# Designing a nanobody against GTP cyclohydrolase

The target is GTP cyclohydrolase from Betaproteobacteria; the sequence shown may be one domain of it.

Target sequence: MFLIDMTFVKPLDEVDRHVQAHRDYLAGLYAQGLFLLGGRKQPRSGGIILSRQQHLDEVKAVFDADPLVKACVATYTVTAFEPVMRARVLEGIL

Starting nanobody: QVQLQESGGGLVQAGGSLRLSCAVSGSESKHHVMDWYRQAPGKQRELVASLVNPPITRYADSVKGRFTITRDNAKNTVYLQMNSLKPEDTAVYYCHASIFDVEKGRVGDEYWGQGTQVTVSS

Modelled complex:
Amino acid sequence: MFLIDMTFVKPLDEVDRHVQAHRDYLAGLYAQGLFLLGGRKQPRSGGIILSRQQHLDEVKAVFDADPLVKACVATYTVTAFEPVMRARVLEGIL
Amino acid sequence: QVQLQESGGGLVQAGGSLRLSCAVSGSESKHHVMDWYRQAPGKQRELVASLVNPPITRYADSVKGRFTITRDNAKNTVYLQMNSLKPEDTAVYYCHASIFDVEKGRVGDEYWGQGTQVTVSS
């Protein structure tokens, strides 16, 4: 699995010009079930996404084409990890 | 509203090929996920192939390398090319579409076709 950590590198008013395109771009990945969770950092400085993709190059292909990244208003890092412990509500999902 | 109509099922000998078609009518959406599911008698419906935004496709392990999902946007049609068919591929095949509700942050409406029978004889 992968944790994607997205960080804004421009003022929020500039970032907000691209947020709808970003949400629309990723929507299918949540619907398809590849992205399990996405959310805003608190305080608002970027986002975190949890992906069930199997290959790092596939994750990078998605986020290199992300409207926020293409507009140079955000950068991202990717951490690979293996889920080994889970709460009962996540059994059968992870 | 999205409406789905499958075609192209039938009887085929093992090792043969079929192409299923799913005609999509109603609104177009960039959030649209297009899937193929199948259900064999006495078994649960299982995901076979899924397509969202090129270049992203997903396949069940049992069909990987043999089946290919594609979309023709001009015809508003999704295809499942099935090669090297096995008797184990015998099932009713369903086209499925899901819409992600960006405003609510969750999966919204889902749509199912009526299904098309694929029978693979030995």

Every structure and every verdict below is a prediction model's reading of the interface, and none of it has been measured at the bench. Residues are numbered sequentially along each chain as shown.

## S29L

The first candidate changes one CDR1 residue of the starting nanobody, S29, to leucine. It is computed to be unfavorable, so the starting design remains the parent. S29 has no steady contact with the target, and the model finds no dependable placement for L29 either. The contacts therefore don't explain the result. One possibility is that a greasy side chain gains little where there is no target surface to cover.

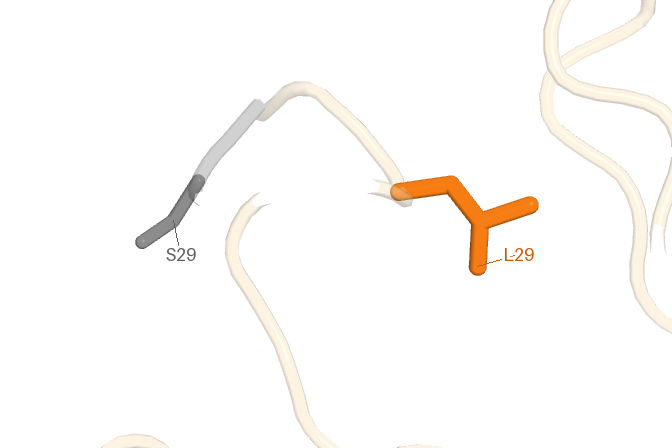
S29L in close-up, with the old side chain in gray and the new one in orange, laid onto the earlier design's pose; no target residue (these would be blue) is close enough to be drawn. Dashes in these pictures mark polar contacts in a single prediction; the text follows the consensus of the predictions, so the two can differ.

## I56R + F100Y

This candidate pairs a CDR2 substitution, I56R, with a CDR3 substitution, F100Y. Together they are expected to hurt, and the parent stays as it was. In the parent, I56 rests against the target's L29 and V62, two greasy side chains, while F100 covers the target's A27, Y30 and A31. Neither new residue settles into a reliable position. A likely reason is that the charged arginine is a poor match for L29 and V62, though the pair can't show how much F100Y contributes.

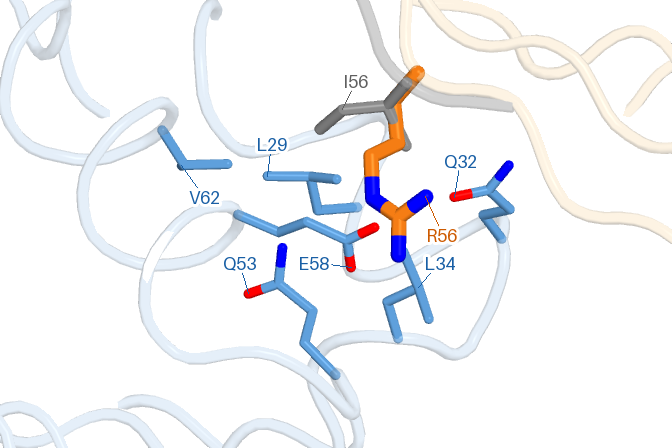
I56R, laid onto the earlier design's pose, near target residues L29, Q32, L34, Q53, E58 and V62.

## I56G + R58Q

Two CDR2 residues change here: I56 becomes glycine and R58 becomes glutamine. The model computes the pair to be unfavorable, and the parent is kept. I56G removes the side chain that covers the target's L29 and V62. R58 hydrogen-bonds to the backbone of the target's Q32 and lies against that residue, although it also sits near the target's R52, which carries the same charge. Q58 would ease that repulsion, but neither replacement is placed with confidence. The loss of greasy cover at position 56 probably matters, but the two effects can't be separated.

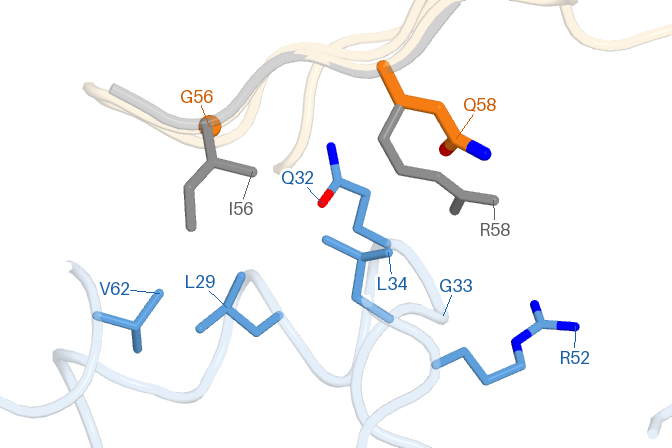
I56G and R58Q, laid onto the earlier design's pose, near target residues L29, Q32, G33, L34, R52 and V62.

## N53L + E103A

The next candidate joins N53L in CDR2 to E103A in CDR3. It is expected to hurt, so the parent is unchanged. The side chain of N53 hydrogen-bonds to the backbone of the target's Y25, whereas E103 has only a marginal contact with the target's Q20 and R23. The model is unsure where L53 and A103 go. Leucine's side chain can't form a hydrogen bond, which may account for part of the loss, but E103A could contribute too.

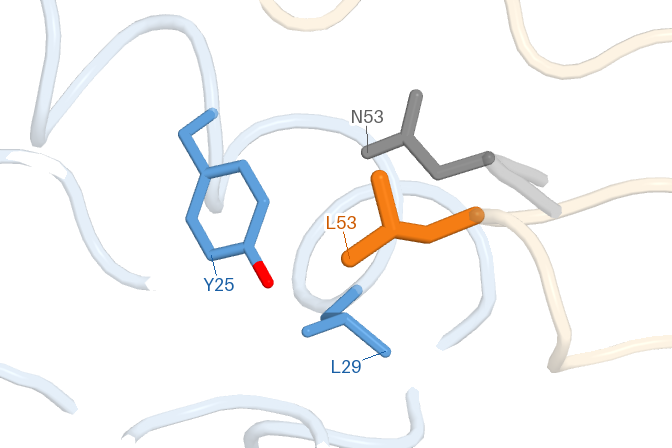
N53L near target residues Y25 and L29.

## I56E

Here a single substitution puts glutamate at position 56 in CDR2. It is computed to be unfavorable, and I56 stays in the parent. The isoleucine touches the target's L29 and V62; the glutamate has no pose the model trusts. With nothing else changed, the result belongs to this position alone. The plainest inference is that a negative charge sits badly against two greasy side chains.

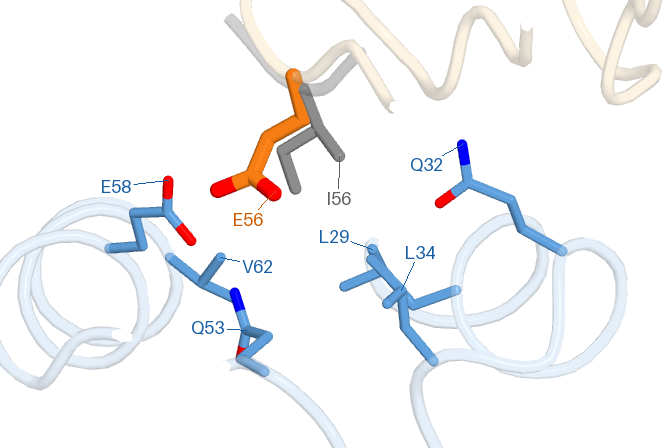
I56E, laid onto the earlier design's pose, near target residues L29, Q32, L34, Q53, E58 and V62.

## V33A + F100Y

This candidate trims CDR1 with V33A and brings back F100Y in CDR3. The pair is computed to be favorable and becomes the new parent. V33 touches the target's G28, A31 and Q32, while the smaller A33 keeps only A31. Y100 holds the same three target neighbors as F100 did: A27, Y30 and A31. Elsewhere, the binder's V52 gains a contact with the target's L29. Perhaps the smaller residue at 33 relieves crowding against the helix, but the pair doesn't show which substitution helps.

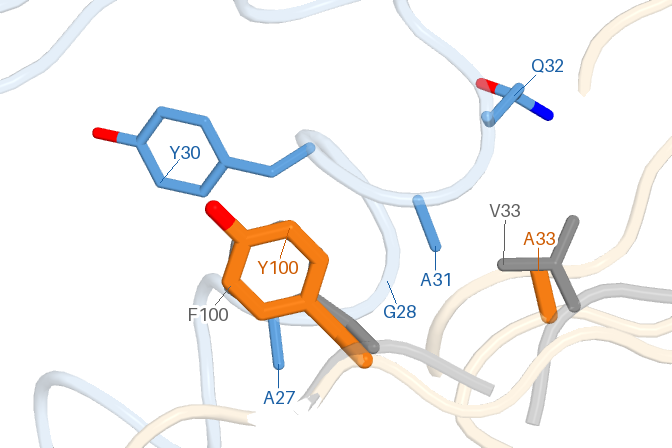
V33A and F100Y near target residues A27, G28, Y30, A31 and Q32.

## R58Q + Y100W

With A33 and Y100 now in the parent, the next candidate changes R58 to glutamine in CDR2 and Y100 to tryptophan in CDR3. It is computed to be strongly unfavorable, and the parent holds. R58 now lies against the target's L34, still near the like-charged R52, and Y100 covers A27, Y30 and A31. The model can't place either replacement with confidence. Tryptophan is aromatic too, so the extra bulk may be the difficulty at 100, but R58Q may share the blame.

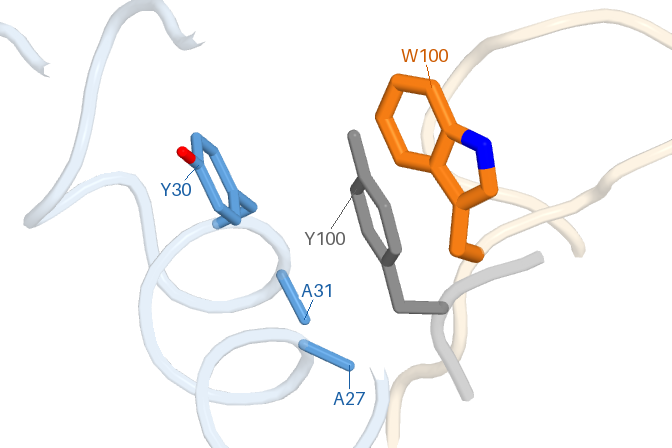
Y100W, laid onto the earlier design's pose, near target residues A27, Y30 and A31.

## N53S + V102I

This pair consists of N53S in CDR2 and V102I in CDR3. It is expected to hurt, and the parent carries on. N53 makes only slight contact with the target's Y25 and G28 in this parent, while V102 rests against the target's R23. Neither new residue has a dependable pose. Both substitutions are mild, and the contacts don't say which one costs more, or why.

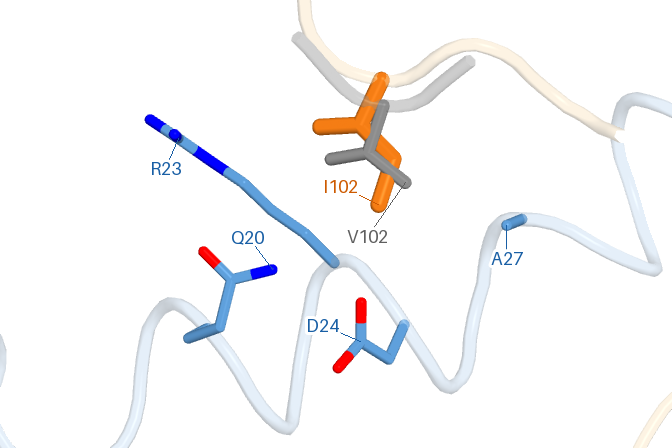
V102I near target residues Q20, R23, D24 and A27.

## A33M + S50R + S98R + Y100E

Four residues change at once: A33M in CDR1, S50R in CDR2, and S98R and Y100E in CDR3. The set is computed to be strongly unfavorable, so none of it is carried forward. In the parent, A33 touches the target's A31, S50 hydrogen-bonds to the target's Q32, S98 lies at the edge of A31, and Y100 covers A27, Y30 and A31. All four replacements lack a confident placement. Three of them bring charge to a surface that is partly greasy, which may well hurt, but no single substitution can be held responsible.

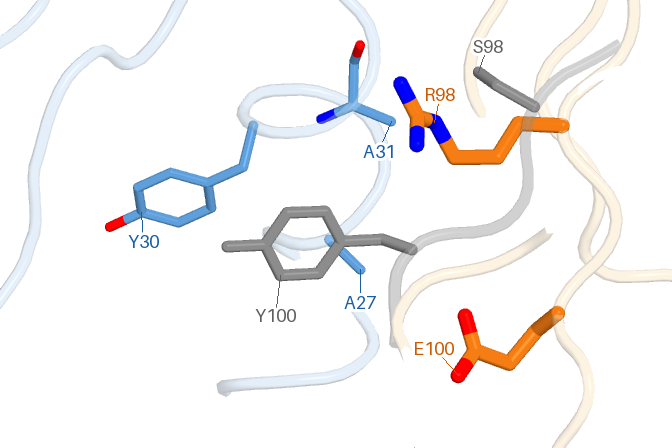
S98R and Y100E, laid onto the earlier design's pose, near target residues A27, Y30 and A31.

## S50R + V52L

Two neighboring CDR2 positions change: S50 to arginine and V52 to leucine. The model expects this to hurt badly, and the parent is retained. S50 is small and hydrogen-bonds to the target's Q32, while V52 touches the target's G28, L29 and Q32. Neither R50 nor L52 is modelled with certainty. Both are larger than what they replace, so lack of room is a reasonable guess, though the two aren't tested apart.

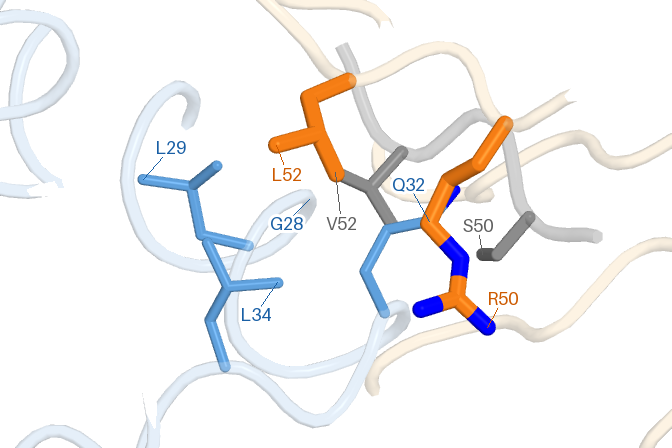
S50R and V52L near target residues G28, L29, Q32 and L34.

## H32N + V52I + I56F + S98V

This candidate changes all three loops: H32N in CDR1, V52I and I56F in CDR2, and S98V in CDR3. It is computed to be favorable and replaces the parent. N32 now touches the target's A27, where H32 only grazed G28. I52 keeps V52's contacts with G28, L29 and Q32. F56 exchanges L29 for Y25 while keeping V62, and V98 rests firmly against A31, where S98 made only light contact. The common thread may be better greasy cover, but the gain belongs to the set.

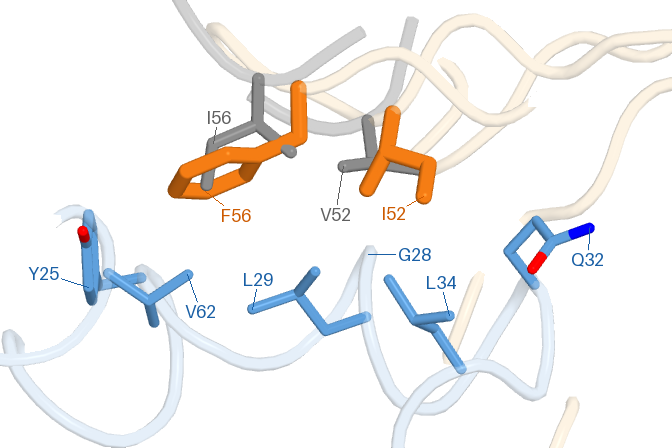
V52I and I56F near target residues Y25, G28, L29, Q32, L34 and V62.

## N32H + V98L + I99K + K104R

The next candidate returns N32 to histidine in CDR1 and makes three CDR3 substitutions: V98L, I99K and K104R. It is computed to be strongly unfavorable, and the parent stays. N32 touches the target's A27 and V98 touches A31, while I99 and K104 have no steady target contact. No replacement gets a pose the model stands behind. Disturbing the contacts at 32 and 98 could explain part of the drop, but with four changes together the cause stays open.

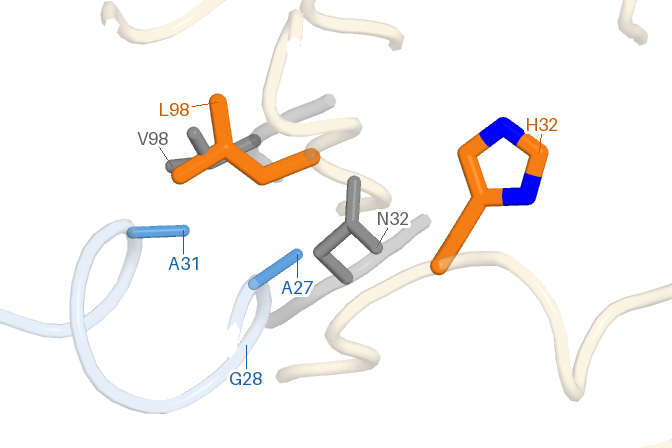
N32H and V98L near target residues A27, G28 and A31.

## F56I + E103D

Here F56 goes back to isoleucine in CDR2, and E103 becomes aspartate in CDR3. The pair is expected to hurt badly, so F56 and E103 remain. F56 covers the target's Y25 and V62, and E103 only brushes the target's Q20. Both new residues are left without a confident position. Losing the aromatic ring beside Y25 may be the larger cost, though E103D is not ruled out.

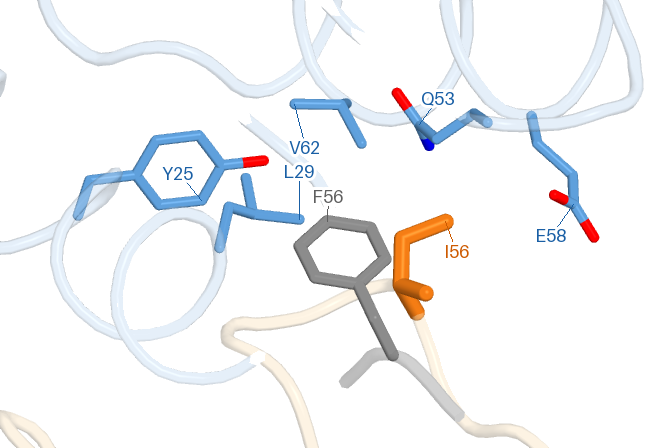
F56I near target residues Y25, L29, Q53, E58 and V62.

## H31F

A single CDR1 substitution turns H31 into phenylalanine. It is computed to be favorable, and F31 enters the parent. In the starting design H31 hydrogen-bonds to the target's D24, but in this parent it has no steady target contact, and F31 has none either. The contacts therefore leave the gain unexplained. An indirect effect on the binder's own loop is possible, but nothing here shows it.

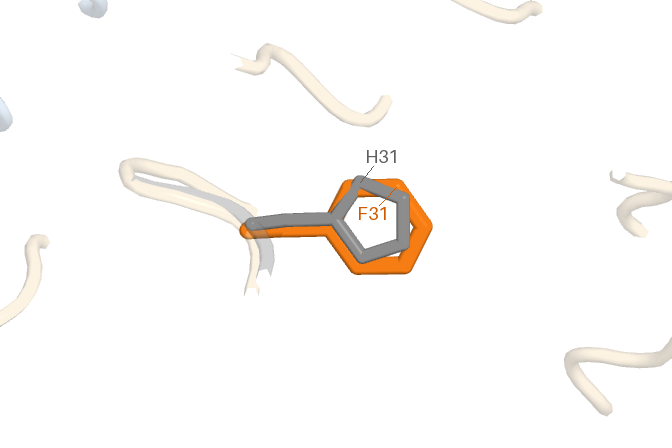
H31F, with no target residue close enough to be drawn.

## P54F + V102E

This candidate combines P54F in CDR2 with V102E in CDR3. It is computed to be strongly unfavorable, and the parent is kept. P54 rests against the target's Y25 and V102 against the target's R23. Neither F54 nor E102 is placed reliably. Phenylalanine is much bulkier than proline and may not fit beside Y25, but this pair alone can't divide the cost.

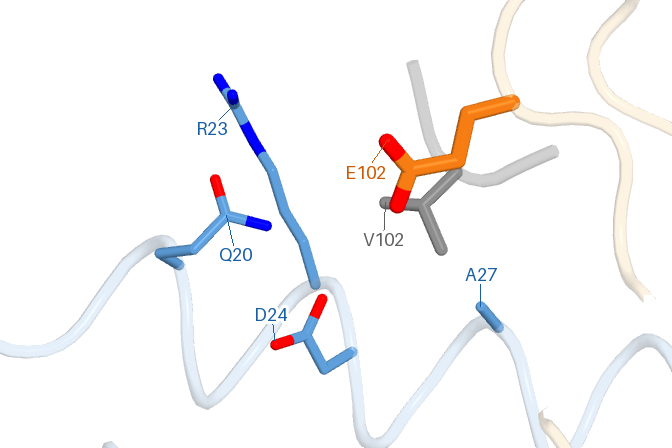
V102E near target residues Q20, R23, D24 and A27.

## A33S + N53S

Two small changes come together: A33S in CDR1 and N53S in CDR2. The pair is computed to be favorable and becomes the parent. A33 touches the target's Q32 here, and S33 touches both A31 and Q32. S53 keeps the same faint contact with Y25 and G28 that N53 had. A small polar side chain plausibly suits a spot beside the polar Q32, though N53S may also contribute.

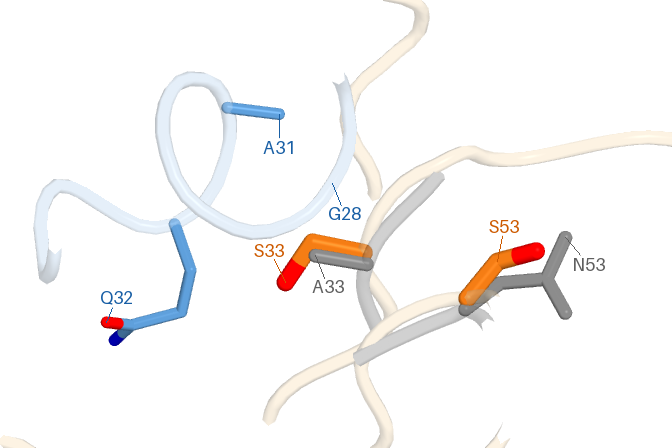
A33S and N53S near target residues G28, A31 and Q32.

## F56D

One CDR2 substitution replaces F56 with aspartate. It is expected to hurt badly, and F56 stays. The phenylalanine covers the target's Y25, L29 and V62, while D56 has no trustworthy pose. Since nothing else changes, the loss belongs to this position. A short, charged side chain is a poor substitute for an aromatic ring on such a greasy patch.

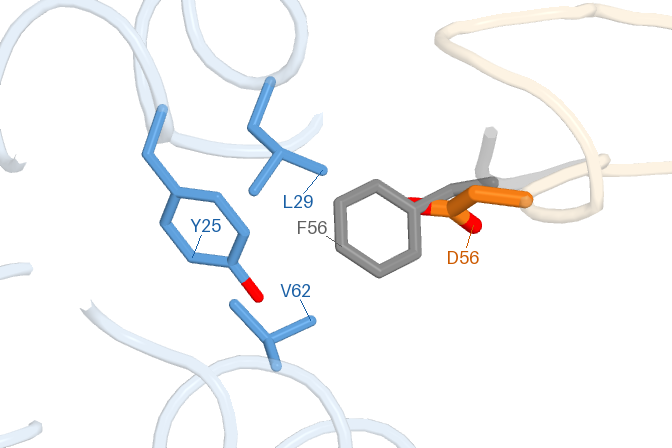
F56D, laid onto the earlier design's pose, near target residues Y25, L29 and V62.

## V102E

V102E returns, this time alone in CDR3. It is computed to be unfavorable, and V102 is retained. V102 rests against the target's R23 and hydrogen-bonds to it through its own backbone. E102 is placed with confidence: it hydrogen-bonds to the target's Q20 and touches R23, D24 and A27. It gains contacts, yet it also brings its negative charge close to the like-charged D24, which may outweigh them.

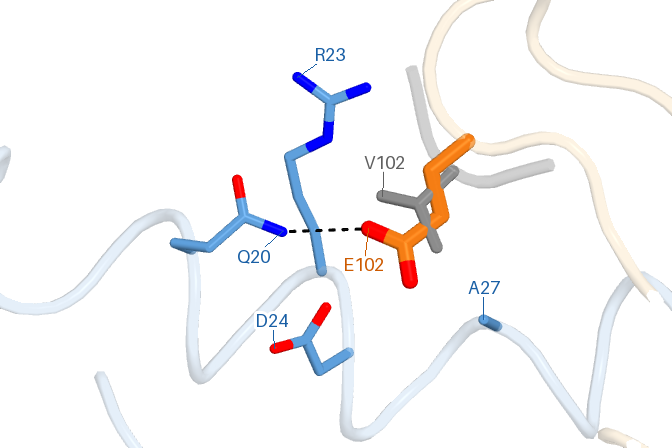
V102E near target residues Q20, R23, D24 and A27.

## The best design

The best design is the parent that came out of A33S + N53S. It is computed to be far better than the starting nanobody, with a confidently predicted interface.

Final nanobody: QVQLQESGGGLVQAGGSLRLSCAVSGSESKFNSMDWYRQAPGKQRELVASLISPPFTRYADSVKGRFTITRDNAKNTVYLQMNSLKPEDTAVYYCHAVIYDVEKGRVGDEYWGQGTQVTVSS

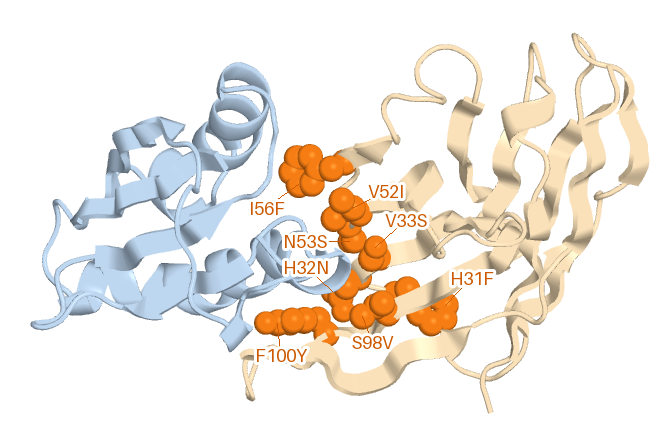
The whole final complex, with the target in pale blue, the binder in pale orange, and the side chains that differ from the start as orange spheres.

## What this target wants from a binder

The predictions favor a binder that lies along the target's helical surface from Q20 to Q32, reaches V62, and touches L34 and R52 in the loops.

Position 56 teaches the clearest lesson. It faces Y25, L29 and V62 and wants a large greasy side chain, with phenylalanine in the best design. Glutamate and aspartate are each computed to hurt on their own; arginine and glycine appear only in unfavorable pairs.

Position 100 covers A27, Y30 and A31 and favors an aromatic residue, with tyrosine in the best design. Tryptophan and glutamate fare badly, but always in company. Nearby, position 98 seems to suit valine against A31; arginine and leucine there occur only in unfavorable sets.

Around Q32, small residues look best. Serine at 33 and 50 and isoleucine at 52 make up the final arrangement, while arginine at 50 and leucine at 52 are best avoided, with the caution that neither is tested alone. R58 is worth keeping for its contacts with Q32 and L34, despite the nearby R52, since both candidates with glutamine there are unfavorable.

At 102, valine beside R23 is preferred. Glutamate is computed to hurt even alone, a reminder that added contacts don't guarantee a better prediction when like charges meet. P54, against Y25, is probably best left as it is.

Finally, some effects lie beyond the contacts. H31F is expected to help and S29L to hurt, yet neither position touches the target steadily when it is changed.